# Binding around a proline loop: a minibinder for a Corynebacterium cupin

A proline with a histidine beside it forms the landmark of this binding site, offering a small, rigid, nonpolar ring for a partner to cover. It lies in a loop of the target, a cupin domain-containing protein from Corynebacterium.

Target sequence: MPFTPHAPFVLNINDEAPAAKEGDFPAAQRLATADGATIVAFRFAPGQRLDSHHAPHPISVQVIEGEVEFAVARKASDPSEVDDNEFTATTLTPGMVQYVPAFVVHHVTSKDGAIMQLTLHTGDHEGYQGHSGKPEKLPFEK

Starting minibinder, 64 residues: MSAFEMLLSYLKDLAEKRGNQEAKEMAEKIEKDGLIVVMFYQKGDILVFVSADNMEKYEVDESQ

Co-folded model of the target and the binder:
Amino acid sequence: MPFTPHAPFVLNINDEAPAAKEGDFPAAQRLATADGATIVAFRFAPGQRLDSHHAPHPISVQVIEGEVEFAVARKASDPSEVDDNEFTATTLTPGMVQYVPAFVVHHVTSKDGAIMQLTLHTGDHEGYQGHSGKPEKLPFEK
Amino acid sequence: MSAFEMLLSYLKDLAEKRGNQEAKEMAEKIEKDGLIVVMFYQKGDILVFVSADNMEKYEVDESQ
Repeated sequence: MPFTPHAPFVLNINDEAPAAKEGDFPAAQRLATADGATIVAFRFAPGQRLDSHHAPHPISVQVIEGEVEFAVARKASDPSEVDDNEFTATTLTPGMVQYVPAFVVHHVTSKDGAIMQLTLHTGDHEGYQGHSGKPEKLPFEK
Repeated sequence: MSAFEMLLSYLKDLAEKRGNQEAKEMAEKIEKDGLIVVMFYQKGDILVFVSADNMEKYEVDESQ
């Protein structure tokens, strides 16, 4: 898909999150594809999980309602070979942000259900400076 | 090269150098159709891709 020109927008994740689905895995809905970011909402029914995996972009994760156990591998590794002793687990609740670099394995479980926002940082490039042509001065420098 | 660019390049290499049709189709879904991959992992020779749209799974058998 070609790069989508962006306009400002506001999302209410509580309103936009998909309904829970049956089975072991949460429902997911892509809410926006914008410049350098894709925003996805997950709805976990109680006991649903995402098994060990990684993303091809860095991600930021925030819980909107409820909580999840978010386990991040201490090193980048093959998801099929990582055991539990190599993870650092955090209970994520509203107000917290979990950052995960690309290719770093993680798994997620929600005992009692949750709404979780994922922001996929799609502007990542090796050596990325955040602009085309480096500005001589940042807009907030004196 | 970003992690995303590395993954896409790998799929294209499987398609072009190994004739892997599933890898070709997966690369096309990502590049041409704009499929957003939120998760991927592998089990043996199978790469599994999960899209943001209803957690749809796509598989690429690397041995093909």

Every structure and every effect on binding described here comes from computation, and none has been measured.

In the starting model, that proline, target Pro56, touches Phe4 and Leu7 of the binder's first helix, Val37 of a binder loop and Phe40 of the binder's first strand. Each mutant is made from the template, meaning the best design so far, and is compared with it.

## The first strand and the first helix

Is Y41N an upgrade over the starting design for binding?

Prediction: No, it is a large downgrade, and Tyr41 stays. In the binder's first strand, this tyrosine rests against target His53 and Pro79. With asparagine, the binder cannot be placed reliably, so there are no new contacts to inspect. A short polar amide is probably a poor substitute for a broad aromatic surface between those rings.

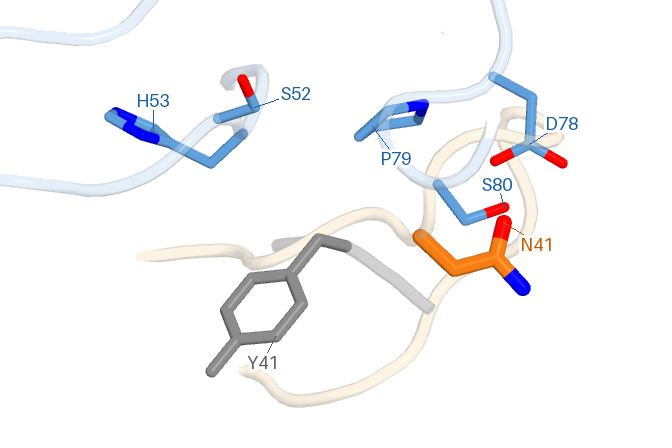
Y41N is laid onto the starting pose, with the old side chain gray, the new one orange and target residues, including His53 and Pro79, blue. Throughout, dashed lines are the polar contacts of just the one model drawn; the description keeps to bonds found in a majority of the models.

What is the impact of F4L on binding strength?

Prediction: Modelled binding strength increases, and this mutant becomes the template. In the first helix, leucine keeps phenylalanine's contacts with target Pro56 and His57, including the backbone hydrogen bond to Pro56. The binder shifts, bringing its Met6 against target His131. The smaller, branched side chain may settle more easily against the loop.

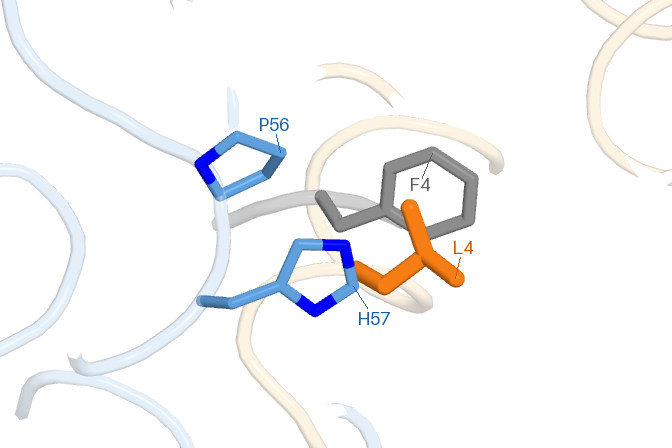
F4L is shown beside target Pro56 and His57.

What is the verdict on L4Y?

Prediction: Detrimental, so Leu4 stays. Tyrosine keeps the backbone bond to target Pro56 and still touches His57, but no longer packs against the proline. The binder moves: its Met1 and Ser2 gain hydrogen bonds to target Lys134 and Asp124, its Leu7 reaches target Phe140, and its Met6 leaves target His131. Both aromatics trail leucine here, which suggests that a ring fits this spot less well.

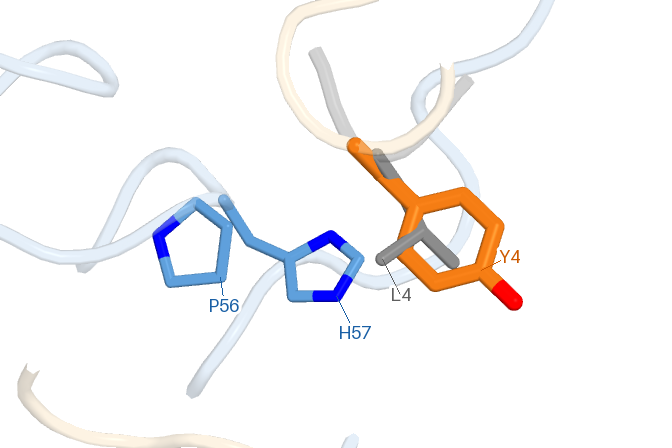
L4Y is shown with target Pro56 and His57.

## The binder's loops and the target's sheet

Is D53I an upgrade over the template?

Prediction: No, it is a severe downgrade and is dropped. Asp53, in a binder loop, forms a salt bridge with target Arg30, whereas the mutant has no dependable bound arrangement. Isoleucine cannot pair with a positive charge, and it may also disturb the loop's shape. Either effect could be responsible.

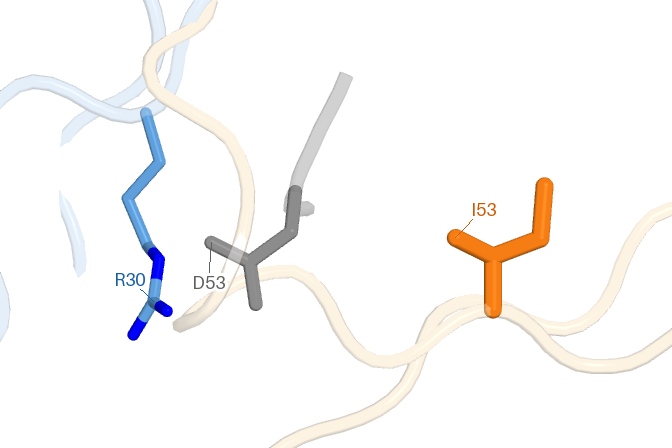
D53I is overlaid on the template's pose near target Arg30.

How do L7H and V37R together affect binding strength?

Prediction: Binding is expected to weaken greatly, and neither mutation is kept. The binder's helical Leu7 touches target Pro56 and Pro135, and its loop residue Val37 also meets Pro56. The mutant yields no trustworthy complex. Polar or charged groups plausibly suit these nonpolar rings poorly, but the effects of the two mutations cannot be separated.

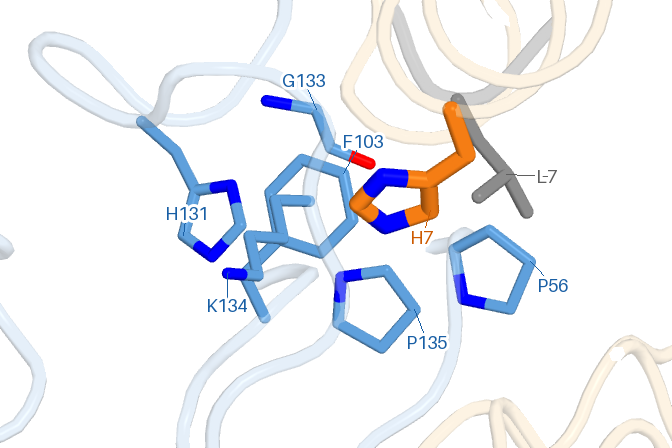
L7H is overlaid on the template's pose near target Pro56, Phe103 and Pro135.

What is the verdict on V38N with K43R?

Prediction: Highly detrimental, so the template is unchanged. In the first strand, Val38 lies against target Leu118 and Leu120, while binder Lys43 has no lasting contact. The mutant's position on the target is uncertain. Putting an amide against leucines is the likelier problem, although this pair does not isolate it.

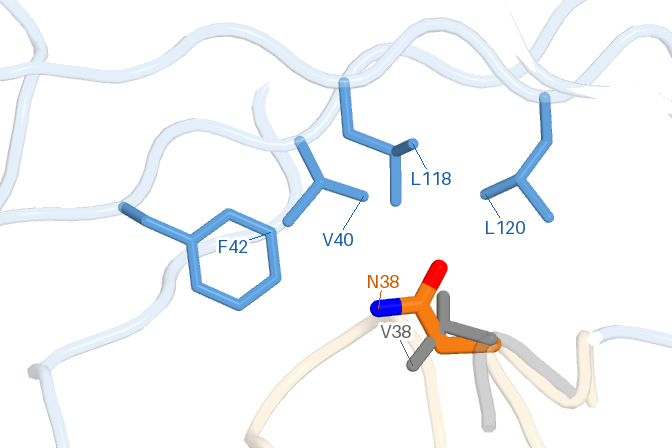
V38N is overlaid on the template's pose among target Val40, Phe42, Leu118 and Leu120.

## Around the proline loop and along the strand

Is F40I an upgrade for binding?

Prediction: Yes, it is a large upgrade, and Ile40 joins Leu4 in the template. Binder Phe40, in the first strand, spreads across target His54, Ala55, Pro56, Phe103 and Pro135. Isoleucine touches only His54 and Pro56, keeping the backbone hydrogen bond to His54. The pose adjusts, and binder Met6 leaves target His131. The shrinking contacts do not explain the gain, but a beta-branched residue, which forks next to the backbone, favors strand geometry and may fit more comfortably.

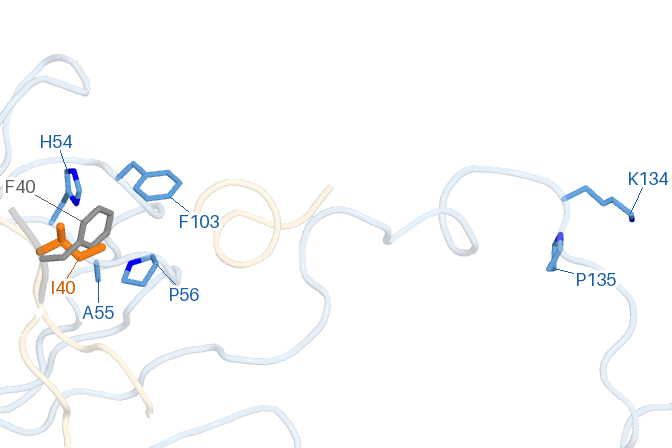
F40I is shown with target His54, Ala55, Pro56, Phe103 and Pro135.

What does V38S do to binding strength?

Prediction: Computed binding strength falls sharply, and the mutant is set aside. Valine covers target Leu118 and Leu120, whereas serine leaves the binder without a reliable placement. This mutation comes alone, strengthening the inference that binder position 38 needs a nonpolar side chain against the target's sheet.

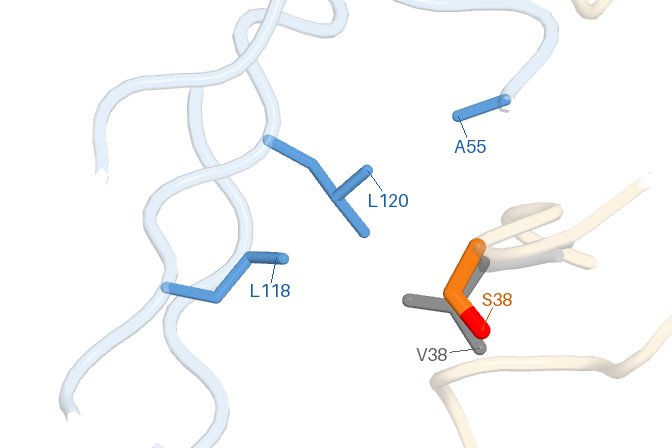
V38S is overlaid on the template's pose near target Ala55, Leu118 and Leu120.

What is the verdict on L4M?

Prediction: Detrimental, and leucine remains. Methionine touches target Pro56 and His57 just as leucine does, so the contacts leave the difference unexplained. Its flexible, unbranched chain may be more costly to hold in place.

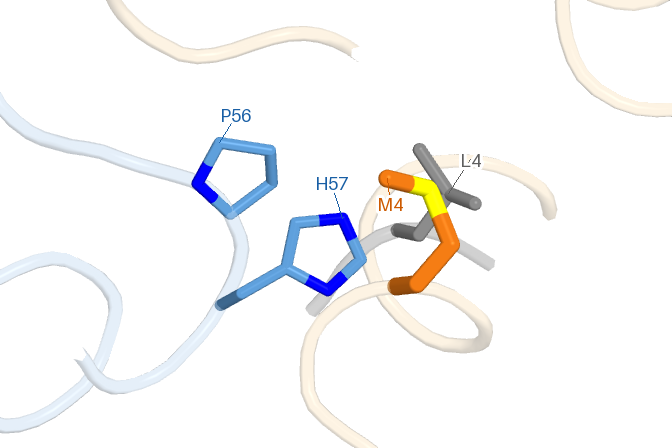
L4M is shown next to target Pro56 and His57.

Is Q42R an upgrade over the template?

Prediction: No, it is a sideways move, and the template keeps Gln42. This first-strand glutamine only grazes target Asp78. Arginine forms a salt bridge with it and a hydrogen bond to the backbone of target Phe140. As the pose changes, binder Met6, Tyr10 and Ile36 reach target Leu138, Glu141 and Arg30, respectively. However, the new arginine also lies against target Lys142, and repulsion between the positive charges may cancel the gains.

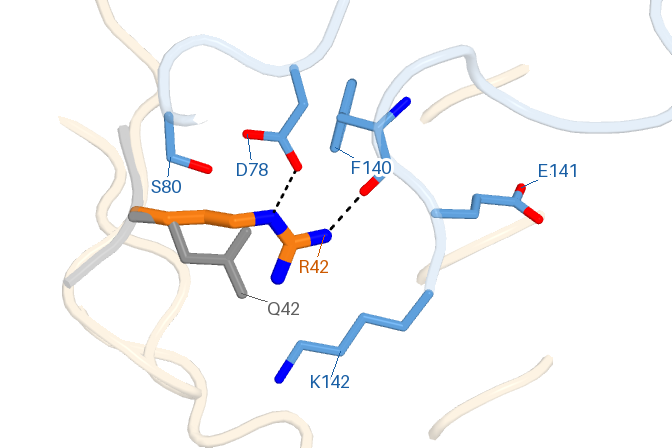
Q42R is shown with target Asp78, Ser80, Phe140, Glu141 and Lys142.

What is the impact of I40H on binding strength?

Prediction: Modelled binding strength decreases greatly, so Ile40 stays. Histidine retains the backbone bond and packing with target His54, but the binder shifts and this position loses target Pro56. A flat, polar ring seems a poor replacement for a compact hydrocarbon beside the proline.

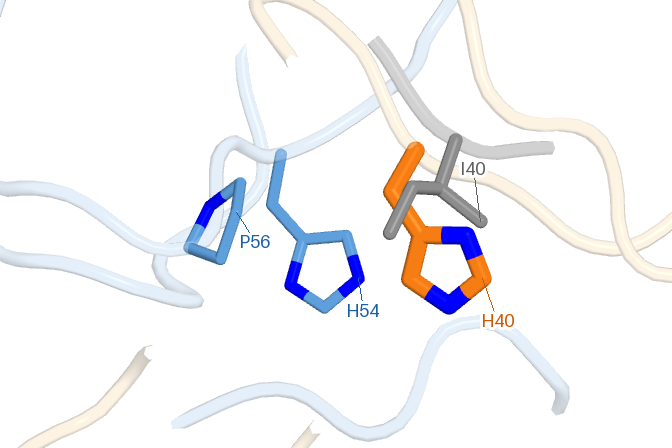
I40H is shown beside target His54 and Pro56.

What is the verdict on A52L?

Prediction: Strongly detrimental, and it is not kept. Ala52, in a binder loop, only brushes target Arg30 and Val40. Leucine presses against both and against target Thr38, but the binder moves and its Val38 loses target Leu118. The extra bulk may lever the strand away from its seat.

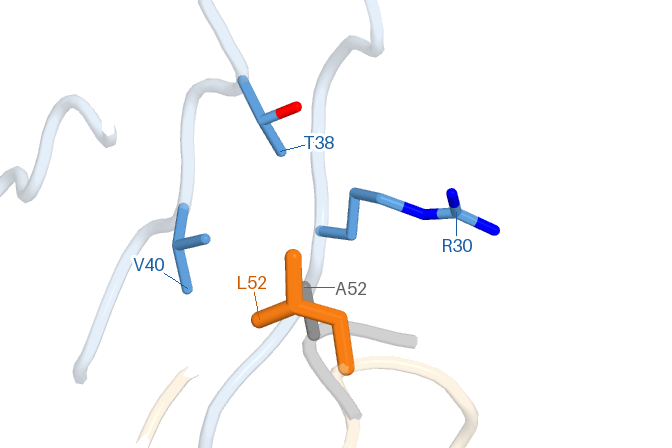
A52L is shown with target Arg30, Thr38 and Val40.

Is L4I an upgrade for binding?

Prediction: No, it is a sideways move, and Leu4 is retained. Despite a shift in pose, isoleucine covers the same target residues, Pro56 and His57. It also makes the backbone bond to Pro56, which the current template lacks. The helix appears to accept either branched hydrocarbon here.

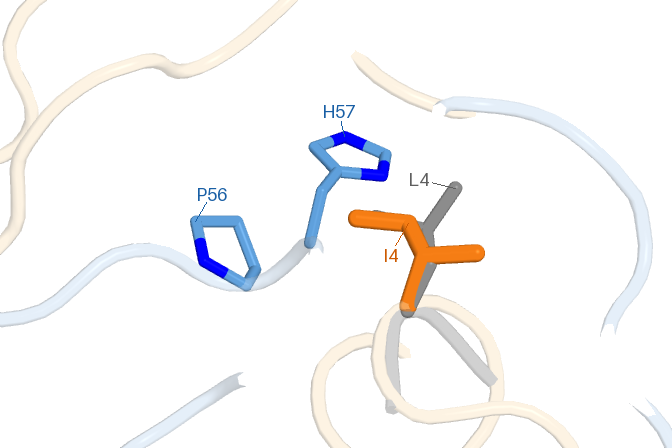
L4I is shown near target Pro56 and His57, with the old binder laid onto the new pose.

How does I40A affect binding strength?

Prediction: Expected binding strength decreases, and isoleucine stays. Alanine keeps the backbone bond to target His54 but gives up packing against His54 and Pro56, touching target Pro135 in an altered pose. The backbone bond survives in both stronger and weaker models, so side-chain fit probably separates them.

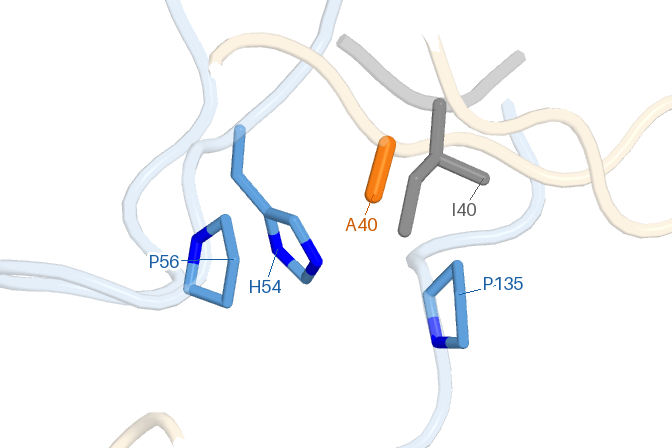
I40A is shown with target His54, Pro56 and Pro135.

What is the verdict on A3L?

Prediction: Very detrimental, so Ala3 remains. This first-helix alanine sits against target Phe103, and leucine adds target Pro135. The binder repositions, with its Met6 meeting target Lys137 and Leu138, and its Leu7 trading target Pro56 for Leu138. A larger side chain may push the helix out of its preferred alignment on the proline.

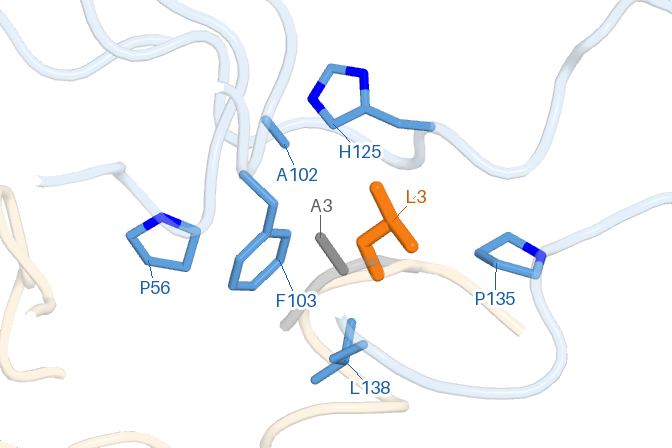
A3L is shown among target Pro56, Phe103, Pro135 and Leu138.

## The nonpolar sheet face and the target's tail

Is V38L with Q42R an upgrade over the template?

Prediction: Yes, it is an upgrade, and both mutations are carried forward. Leucine at binder position 38 keeps target Leu118 and exchanges target Leu120 for Val40. Where glutamine only skims target Asp78, arginine forms a salt bridge, touches target Ser80 and hydrogen-bonds to the backbone of target Phe140. Binder Met39 gains target Phe42, and binder Met55 gains target Gln29 and Arg30.

Because Q42R alone is neutral on the same template, the gain probably comes from leucine filling the sheet face better, perhaps with help from the arginine. Binder Asp53 also loses its salt bridge to target Arg30, so that bridge alone may not explain the D53I result.

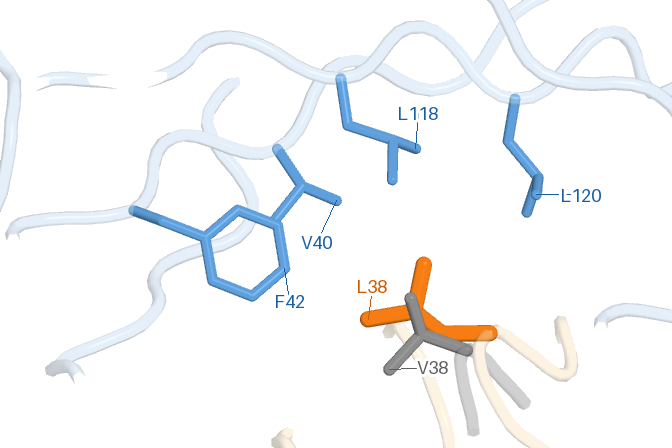
V38L is shown with target Val40, Phe42, Leu118 and Leu120.

What is the impact of I36L on binding strength?

Prediction: Computed binding strength decreases, and Ile36 stays. This binder loop residue touches target Thr33, while leucine turns to target Arg30, Thr38 and Leu120. Along the strand, binder Leu38 swaps target Leu118 for Phe42 and Leu120, binder Met39 swaps target Phe42 for Phe25, and binder Arg42 loses its packing against target Asp78. Moving the branch point seems enough to unsettle the neighboring strand's fit.

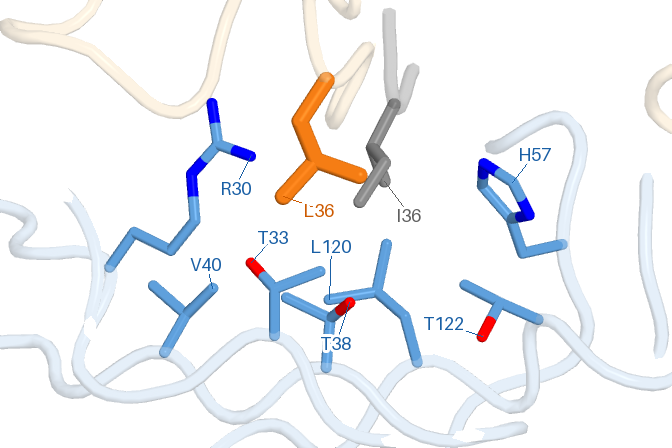
I36L is shown among target Arg30, Thr33, Thr38 and Leu120.

What is the verdict on Y10F with L38V?

Prediction: Detrimental, and neither is adopted. In the helix, Tyr10 lies against Leu138, Phe140 and Glu141 of the target's tail, and phenylalanine loses Leu138. Valine at binder position 38 gives up target Val40 for Leu120. Binder Met39 and Met55 lose their recently gained contacts, although binder Ile36 and Tyr41 pick up others. The result fits a preference for leucine at position 38, but Y10F may contribute too.

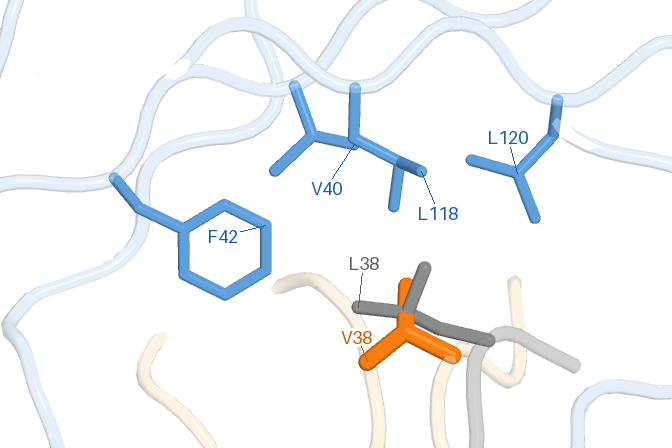
L38V is shown beside target Val40, Phe42, Leu118 and Leu120.

Is M6Y with I40Q an upgrade for binding?

Prediction: No, it is a downgrade, and the template stands. The helix's Met6 touches target Leu138, and tyrosine adds target Phe103 and Pro135. Glutamine preserves isoleucine's contacts with target His54 and Pro56, adding target Ala55 and another hydrogen bond to His54. Elsewhere, binder Leu38 and Leu47 gain target Leu120 and Phe140, while binder Met39 loses target Phe42. The added contacts do not account for the decline. Burying a polar amide may be costly, but either mutation could be responsible.

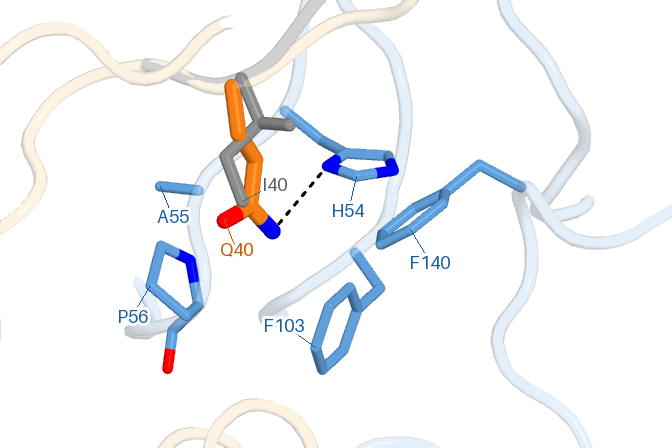
I40Q is shown with target His54, Ala55, Pro56, Phe103 and Phe140.

## The whole interface

The best design carries F4L, V38L, F40I and Q42R, and is predicted to bind far better than the start, with a confidently modelled interface.

Final sequence: MSALEMLLSYLKDLAEKRGNQEAKEMAEKIEKDGLIVLMIYRKGDILVFVSADNMEKYEVDESQ

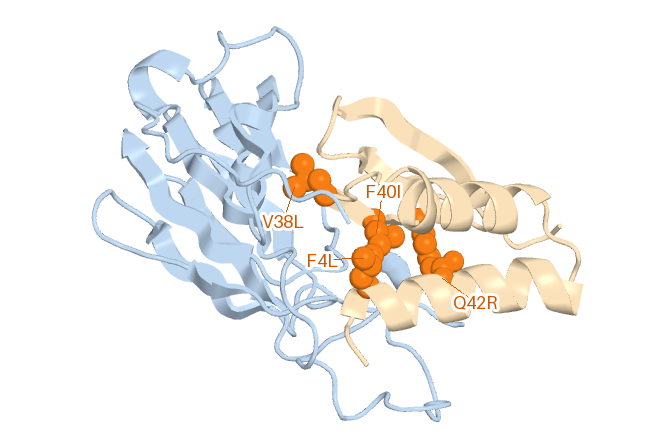
The final complex is shown with the target pale blue, the binder pale orange and the side chains that differ from the start as orange spheres.

The predictions favor branched, nonpolar side chains around target Pro56: leucine or isoleucine at binder position 4, and isoleucine at position 40, whose backbone bonds to target His54. Binder Leu7 and Val37 complete this cover. Along the strand, they favor leucine at position 38 against target Val40 and Leu118, and tyrosine at position 41 against target His53. Binder Arg42 pairs with target Asp78 but brings no predicted benefit alone. In the binder's loops, Ile36 and Asp53 are worth keeping, even though the aspartate's salt bridge is absent from the final model.

The predictions disfavor aromatic rings at binder positions 4 and 40, methionine at 4, alanine at 40, polar side chains at 38, and the bulk of leucine in place of Ala3 or Ala52. Several mutants add contacts and still fare worse, so this target appears to reward a close fit at the proline loop and the adjoining sheet more than a wider footprint.